Nanobody edits against cystatin-B from a percomorph fish

The chemical problem at this site on cystatin-B, a cysteine protease inhibitor, was a surface where a helix and a long loop mixed acidic, basic and hydrophobic side chains. Covering such a surface means stripping away water, and buried polar groups need new partners in return.

Target sequence: METATVAVNVCGGWSATMQATEEIQAKCDQVSWNEDKTGKKYEVFTAKTYTSQVVSGRNYFIKVHVGGDDYIHIRVYEKLPCHGGDIEVHSVQESKTHAEPIEYF

Starting nanobody: QVQLVESGGGSVQAGGSLRLSCAASGSTLSTYPVGWFRQAPGKEREGVAALFSRSGGTYYADSVKGRFTVSLDNAKNTVYLQMNSLKPEDTALYYCAANDGYYFGYDNADRYDYWGQGTQVTVSA

Backbone model:
Amino acid sequence: METATVAVNVCGGWSATMQATEEIQAKCDQVSWNEDKTGKKYEVFTAKTYTSQVVSGRNYFIKVHVGGDDYIHIRVYEKLPCHGGDIEVHSVQESKTHAEPIEYF
Amino acid sequence: QVQLVESGGGSVQAGGSLRLSCAASGSTLSTYPVGWFRQAPGKEREGVAALFSRSGGTYYADSVKGRFTVSLDNAKNTVYLQMNSLKPEDTALYYCAANDGYYFGYDNADRYDYWGQGTQVTVSA
């Protein structure tokens, strides 16, 4: 299995696409639980790949397998530790494919 | 199909501790999220904590963060809620809840398919 690599700065303001780690899966599991984004029940919820962007904190854009050939992309914002370190889901894009690249949203 | 039985409730003075248990049958608690909820008299049921057994991730309501800890014992198929530094406002009927799938909005009771009958916690001043 490929180990997660520290991203080198990438032109255009966000990282190269990386394979999801246990830490990324944990962020997917821990997204803000008081926000209903889709209302759907998923049989599978496995993070596959992600990109990230440094802001005041960090945005993660994560491809999540949700069953069959069905994927979603979620945007997760992680606050800096000095702001509490909370993790929030800011946006969800449904009906994605396996090969479809993660794009900024 | 999934049956959940809570235990460990009781009376305790403020500052005390209790550990609630939620034993499951008919499915394992190691795959899907498990939530703890509470309902005080005259109030709406509120989400207290959630455990994502697969990743070990947890959520806590702000009112209990730092005082409550959720954990799983896979061998006993039981989720625990360790409640420390209890306050009178923690007095409520406590429920565990489980799913057979994944949702967003885990503090929303409507996102849980299976529920226990609850165990009473009373914290006196």

All structures and binding outcomes here were computed, and none was measured. Residues are numbered sequentially along each chain, without an antibody numbering scheme, and edits always refer to the binder. The starting nanobody, the first lead, could not be placed reliably on the target, so its residues had no assignable contacts.

1. Tyr102Gln + Gly105Tyr + Asp113Trp changed three CDR3 positions. Predicted binding was weaker than for the starting design. The variant had no reliable placement either, so contacts could not explain the drop.

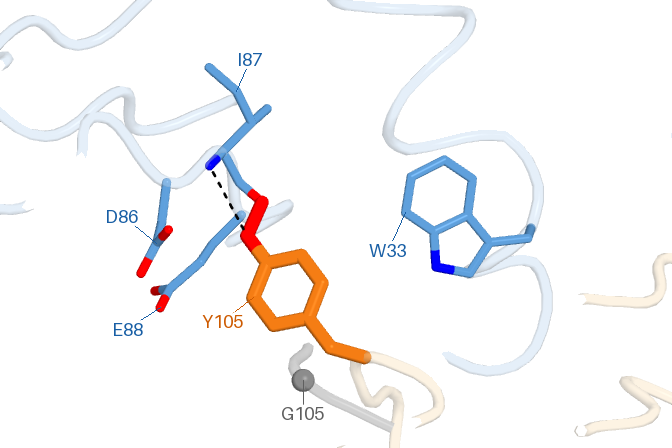
Gly105Tyr near target Trp33 and Asp86 to Glu88, with the old binder overlaid on the new pose; close-ups show old side chains gray, new ones orange and target residues blue. These views use one predicted model apiece and draw its polar contacts as dashes; only those that persist from model to model count as bonds in the text.

2. Tyr59Trp + Phe104Asp + Tyr106Arg enlarged a CDR2 ring and replaced two CDR3 aromatics with charges. The set was expected to reduce affinity, and the binding mode stayed unresolved. Charged groups are costly to bury, though nothing showed that this was the cause.

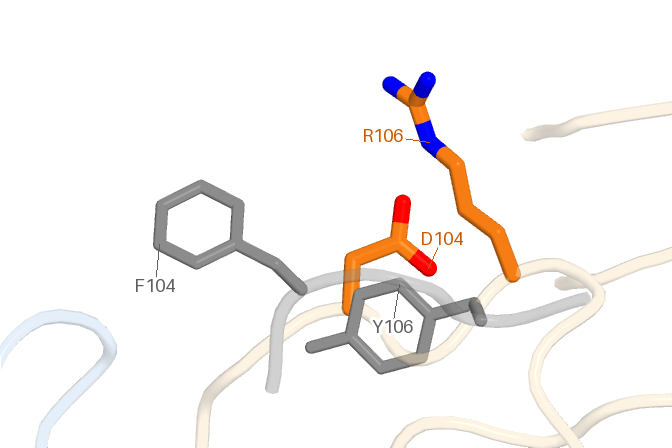
Phe104Asp + Tyr106Arg, with the old binder overlaid and no target residue near enough to draw.

3. Tyr32Arg + Gly105Leu + Asp107Trp put a positive charge in CDR1 and hydrophobic bulk in CDR3. Predicted binding weakened, with no trustworthy interface to interpret.

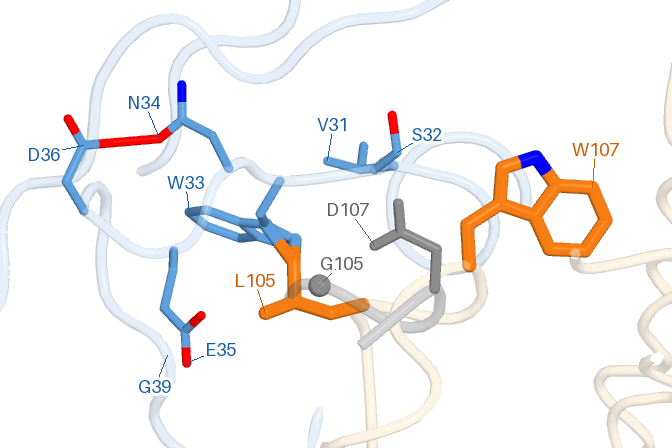
Gly105Leu + Asp107Trp beside target Val31 to Asp36 and Gly39.

4. Arg54Lys + Asp113Trp exchanged one basic side chain for another in CDR2 and turned a CDR3 acid into an aromatic. This pair was expected to lower affinity. Its placement was too uncertain to blame either edit.

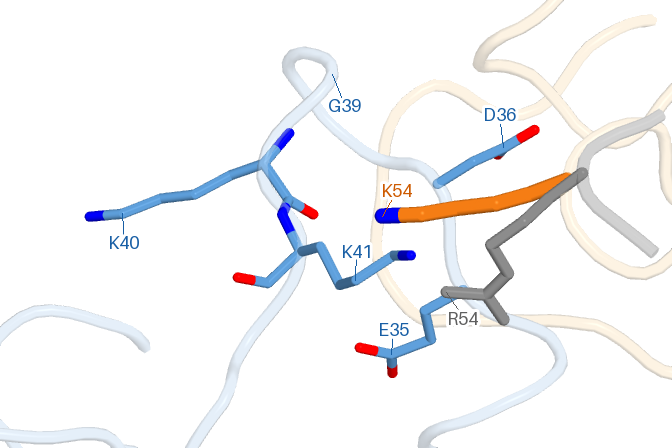
Arg54Lys near target Glu35, Asp36, Lys40 and Lys41, with the old binder overlaid.

5. Phe104Tyr + Gly105Leu added a hydroxyl and a branched side chain at neighboring CDR3 positions. The prediction was weaker binding, again without a settled pose.

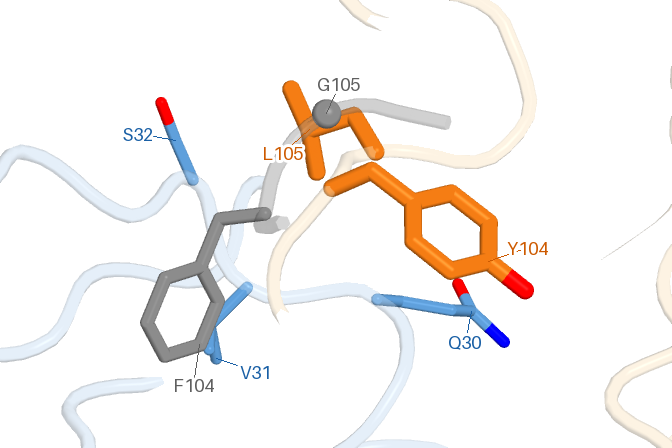
Phe104Tyr + Gly105Leu near target Gln30, Val31 and Ser32, with the old binder overlaid.

6. Phe52Met + Arg54Gln + Phe104His removed a ring and a charge from CDR2 and made a CDR3 ring smaller and more polar. Affinity was expected to fall, and no dependable contacts emerged to say why.

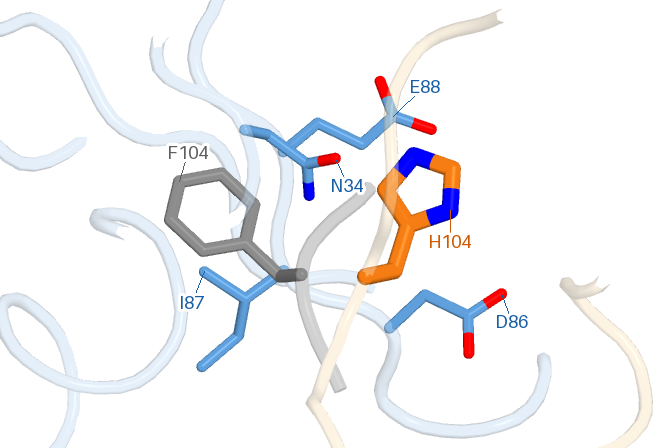
Phe104His near target Asn34 and Asp86 to Glu88, with the old binder overlaid.

7. Tyr59Trp + Tyr102Asn paired a larger CDR2 aromatic with a small CDR3 amide. Predicted binding was weaker, and the nanobody still had no clear position on the target.

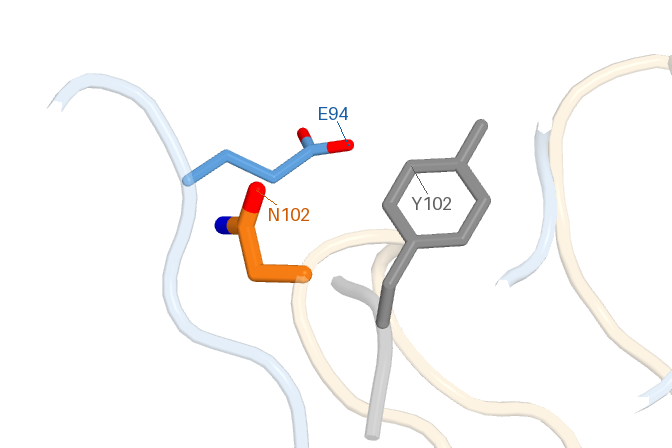
Tyr102Asn near target Glu94, with the old binder overlaid.

8. Phe52Leu + Gly105Ile placed aliphatic side chains in CDR2 and CDR3. The variant was expected to reduce affinity and remained unplaced. Every replacement of Gly105 so far had accompanied a drop, suggesting that the loop needed glycine's backbone freedom, although none was tested alone.

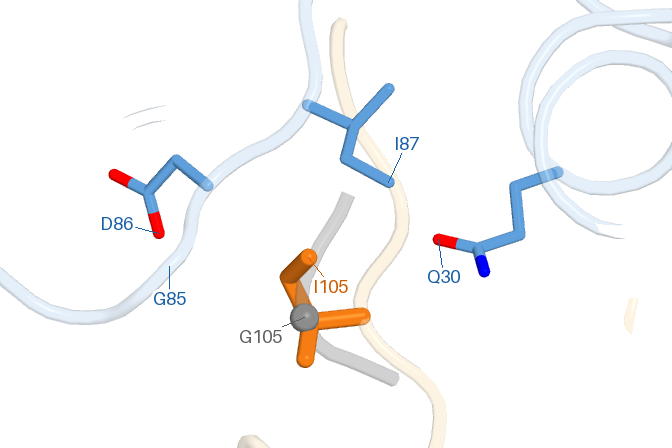
Gly105Ile near target Gln30 and Gly85 to Ile87, with the old binder overlaid.

9. Ser55Thr + Tyr102Trp + Asp107Arg added a methyl group in CDR2, enlarged a CDR3 ring and reversed a CDR3 charge. Predicted binding was stronger, and this became the current lead, now with a defined pose. Binder Thr55 rested against target Gln25, while Trp102 only grazed target Lys40 and Lys41. Arg107 lay against target Trp33 and formed a backbone-to-backbone hydrogen bond with it. Removing a negative charge may have helped near the target's acidic loop residues, but the three edits shared the credit.

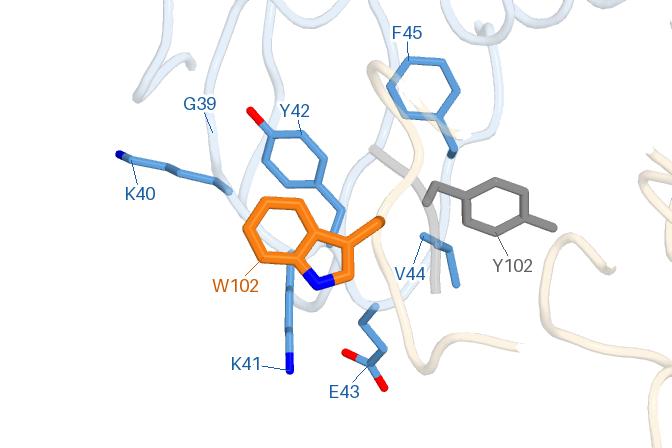
Tyr102Trp beside the target stretch from Gly39 to Phe45.

10. Trp102Lys + Tyr106Thr + Arg111Glu were all in CDR3. Besides Trp102's light contact with the target lysines, Tyr106 had lain against target Ser32 and Trp33, with a backbone hydrogen bond to Ser32, and Arg111 had formed a salt bridge with target Asp36. Predicted binding weakened and the pose became uncertain. Repulsion was a plausible reason, since the old pose would put Lys102 near lysines and Glu111 near an aspartate. Losing the Tyr106 ring may also have mattered.

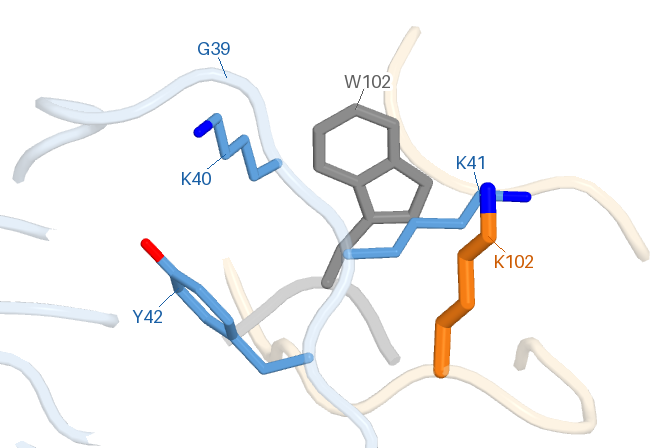
Trp102Lys near target Gly39 to Tyr42, with the variant overlaid on the earlier pose.

11. Tyr32Gly + Gly57Val changed a CDR1 and a CDR2 residue, neither in steady contact with the target. The pair was expected to enhance affinity and was carried into the current lead. Gly32 stayed out of the interface, while Val57 settled against Ala26, Asp29 and Gln30 on the target helix. Binder Thr55 gained contact with Ala26 and Asp29, and Trp102 with Ser32. In exchange, binder Tyr59 left Asp29, Phe104 left Ser32, and Gly105 lost its backbone bond to Glu35. Valine probably filled space beside the helix, though an indirect effect of Gly32 remained possible.

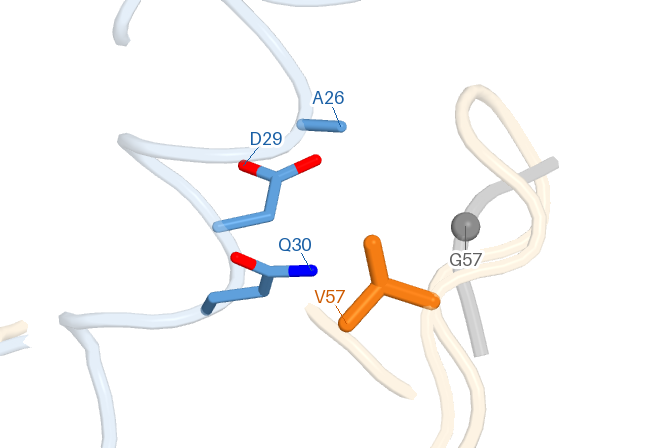
Gly57Val beside target Ala26, Asp29 and Gln30.

12. Gly101Ala + Tyr103Gln + Tyr112Val returned to CDR3. Gly101 had brushed target Lys41, Tyr42 and Glu43, Tyr103 had leaned on Lys41, and Tyr112 had skimmed Trp33. Stronger predicted binding made this the current lead. Ala101 and Gln103 both sat against Lys41, and Val112 made no lasting contact. Binder Phe37, in the framework, now reached target Trp33, Trp102 reached Val44, and Phe104 regained Ser32. Thr55 and Val57 lost their packing against Asp29, and binder Asp100 lost a salt bridge to Lys41. Trimming two bulky rings may have let the loop seat better, but no edit was isolated.

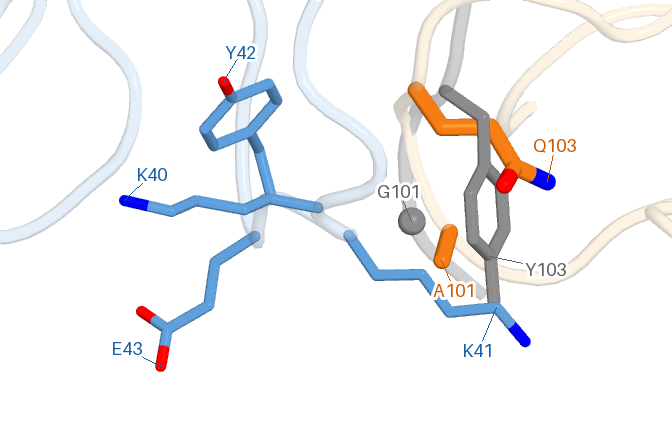
Gly101Ala + Tyr103Gln beside target Lys40 to Glu43.

13. Pro33Thr + Phe52Tyr + Arg54Lys altered CDR1 and CDR2. Binder Pro33 had touched target Trp33, and Phe52 had touched Asp29. Arg54 had lain against Gln25, formed a salt bridge with Asp29 and hydrogen-bonded to the Phe45 backbone. Predicted binding was far weaker, with no reliable pose. Lysine kept the charge but lacked arginine's branched set of hydrogen-bond donors, so it may have been unable to serve both polar partners. The other edits could also have disturbed packing.

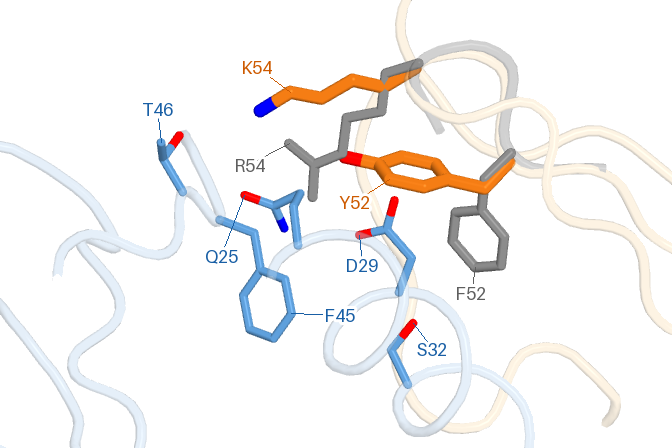
Phe52Tyr + Arg54Lys near target Gln25, Asp29 and Phe45, with the variant overlaid on the earlier pose.

14. Tyr59Arg + Arg111Tyr replaced the CDR2 ring against target Trp33 and the CDR3 partner of target Asp36. The swap was expected to reduce affinity, although a defined pose survived. Arg59 still touched Trp33 and hydrogen-bonded to the Gln30 backbone, while Tyr111 contacted Asp36 through packing and a hydrogen bond. Binder Thr31 gained a bond to the Glu43 backbone, Phe52 reached Ser32, and Thr55 packed against Asp29. However, binder Pro33 and Phe37 both lost Trp33, and Trp102 lost Val44. The additions apparently did not repay the lost salt bridge and hydrophobic cover.

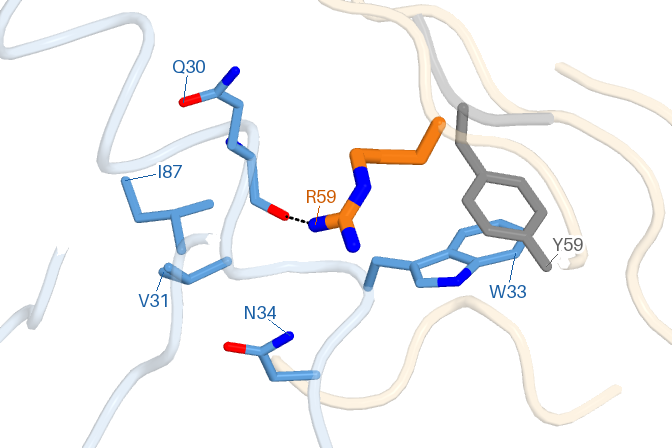
Tyr59Arg near target Gln30, Val31, Trp33, Asn34 and Ile87.

15. Ala101Pro + Asp113Trp changed two CDR3 partners of target Lys41, which Ala101 had met through packing and Asp113 through a salt bridge. A large loss of affinity was predicted, and the placement became unreliable. Tryptophan could not supply the countercharge, and proline may have forced an unsuitable backbone shape.

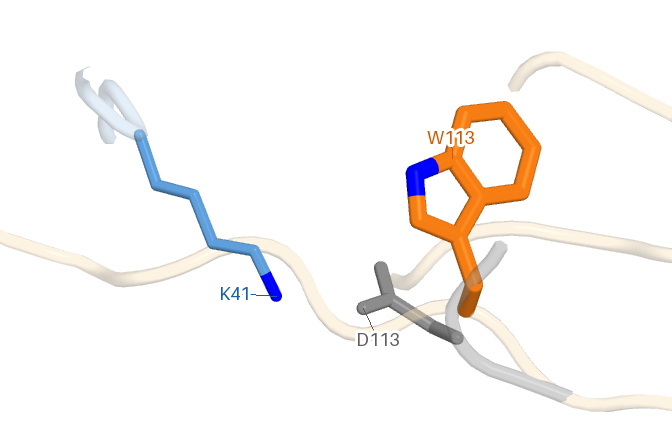
Asp113Trp beside target Lys41, with the variant overlaid on the earlier pose.

16. Phe52Leu + Tyr59Leu + Arg107Ile introduced aliphatic side chains in CDR2 and CDR3. Phe52 had contacted target Asp29, and Tyr59 target Trp33. Arg107 had packed against Trp33, bonded to its backbone and hydrogen-bonded to Asn34. Predicted binding was much weaker, and no clear pose remained. Hydrophobicity alone seemed a poor substitute for flat rings and arginine's reach and polarity.

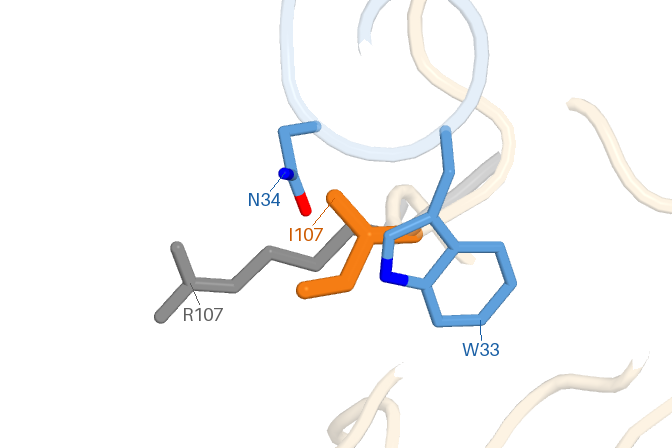
Arg107Ile beside target Trp33 and Asn34.

17. Pro33Leu + Trp102Leu replaced the CDR1 proline against target Trp33 and the CDR3 tryptophan, which by now covered target Tyr42, Val44 and Phe45 and shared a backbone hydrogen bond with Tyr42. The pair was expected to reduce affinity sharply, and it left the pose unresolved. Leucine was probably too small for that patch, or too bulky in the proline's place.

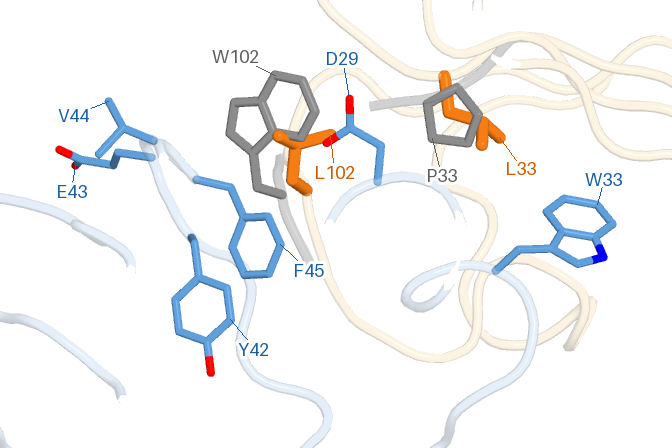
Pro33Leu + Trp102Leu near target Asp29, Trp33 and Tyr42 to Phe45.

18. Trp102Tyr + Asp113Trp restored the original ring at the target's Tyr42, Val44 and Phe45 patch and replaced the acid paired with target Lys41. Predicted binding was far weaker, without a dependable pose. Tyrosine may have covered too little surface, but Asp113Trp had accompanied a drop every time it appeared and could have accounted for this one.

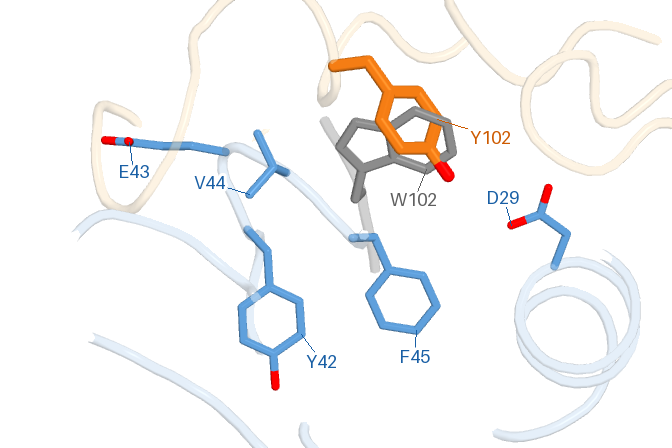
Trp102Tyr near target Asp29 and Tyr42 to Phe45, with the variant overlaid on the earlier pose.

19. Val57Ile + Tyr106Thr + Arg107Gly enlarged the CDR2 residue against target Ala26 and Gln30 and shrank two in CDR3. Tyr106 had made packing contacts and backbone bonds with target Ser32 and Trp33, while Arg107 had engaged Trp33 and Asn34. Affinity was expected to drop steeply, and the nanobody could no longer be placed with confidence. Backbone bonds need no particular side chain, but these large side chains probably helped hold the segment in position.

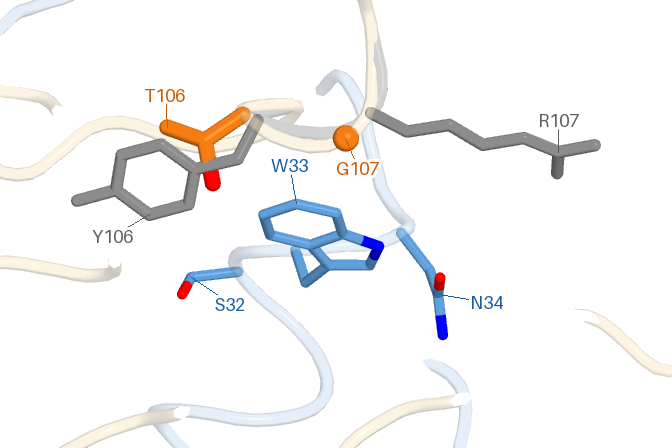
Tyr106Thr + Arg107Gly beside target Ser32, Trp33 and Asn34.

Variant 12 was the best design overall, carrying Tyr32Gly + Ser55Thr + Gly57Val + Gly101Ala + Tyr102Trp + Tyr103Gln + Asp107Arg + Tyr112Val. Its predicted binding was far stronger than that of the start, though its interface was modelled with only moderate confidence.

Final nanobody: QVQLVESGGGSVQAGGSLRLSCAASGSTLSTGPVGWFRQAPGKEREGVAALFSRTGVTYYADSVKGRFTVSLDNAKNTVYLQMNSLKPEDTALYYCAANDAWQFGYRNADRVDYWGQGTQVTVSA

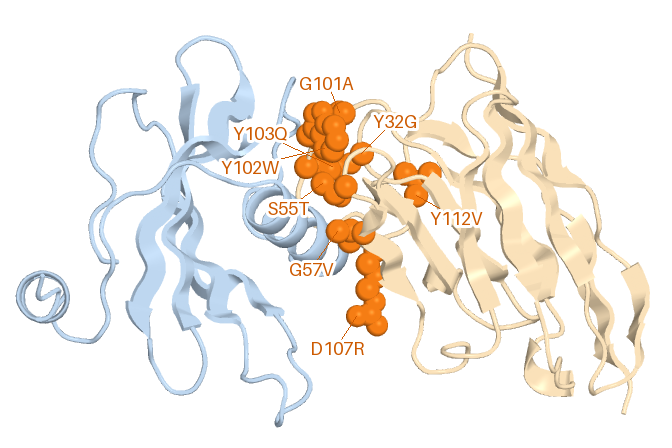
The final complex, with the target pale blue, the binder pale orange and side chains that differ from the start as orange spheres.

For this target, the predictions favored enclosing its Trp33 with rings and close-fitting side chains, supplied by binder Pro33, Phe37, Ala50, Tyr59, Tyr106 and Arg107. They also favored two large CDR3 aromatics: Trp102 over target Tyr42, Val44 and Phe45, and Phe104 reaching from target Ser32 and the following loop to Phe45, Ile72 and Val92. Between the rings at 104 and 106, glycine suited position 105, where the backbone bonded to target Ser32 and Glu35.

Along the target helix, the favored arrangement was compact, branched Thr55 and Val57 beside aromatic Phe52. Charges were best matched in pairs: binder Arg54 with target Asp29, Arg111 with Asp36, and Asp113 with Lys41, which also had binder Ala101 and Gln103 against it.

Since edits always came in groups, these preferences were inferences. The predictions argued against shrinking the rings at binder positions 102, 104 and 106, adding bulk at 105, replacing Pro33 or Arg107, and disturbing the salt bridges.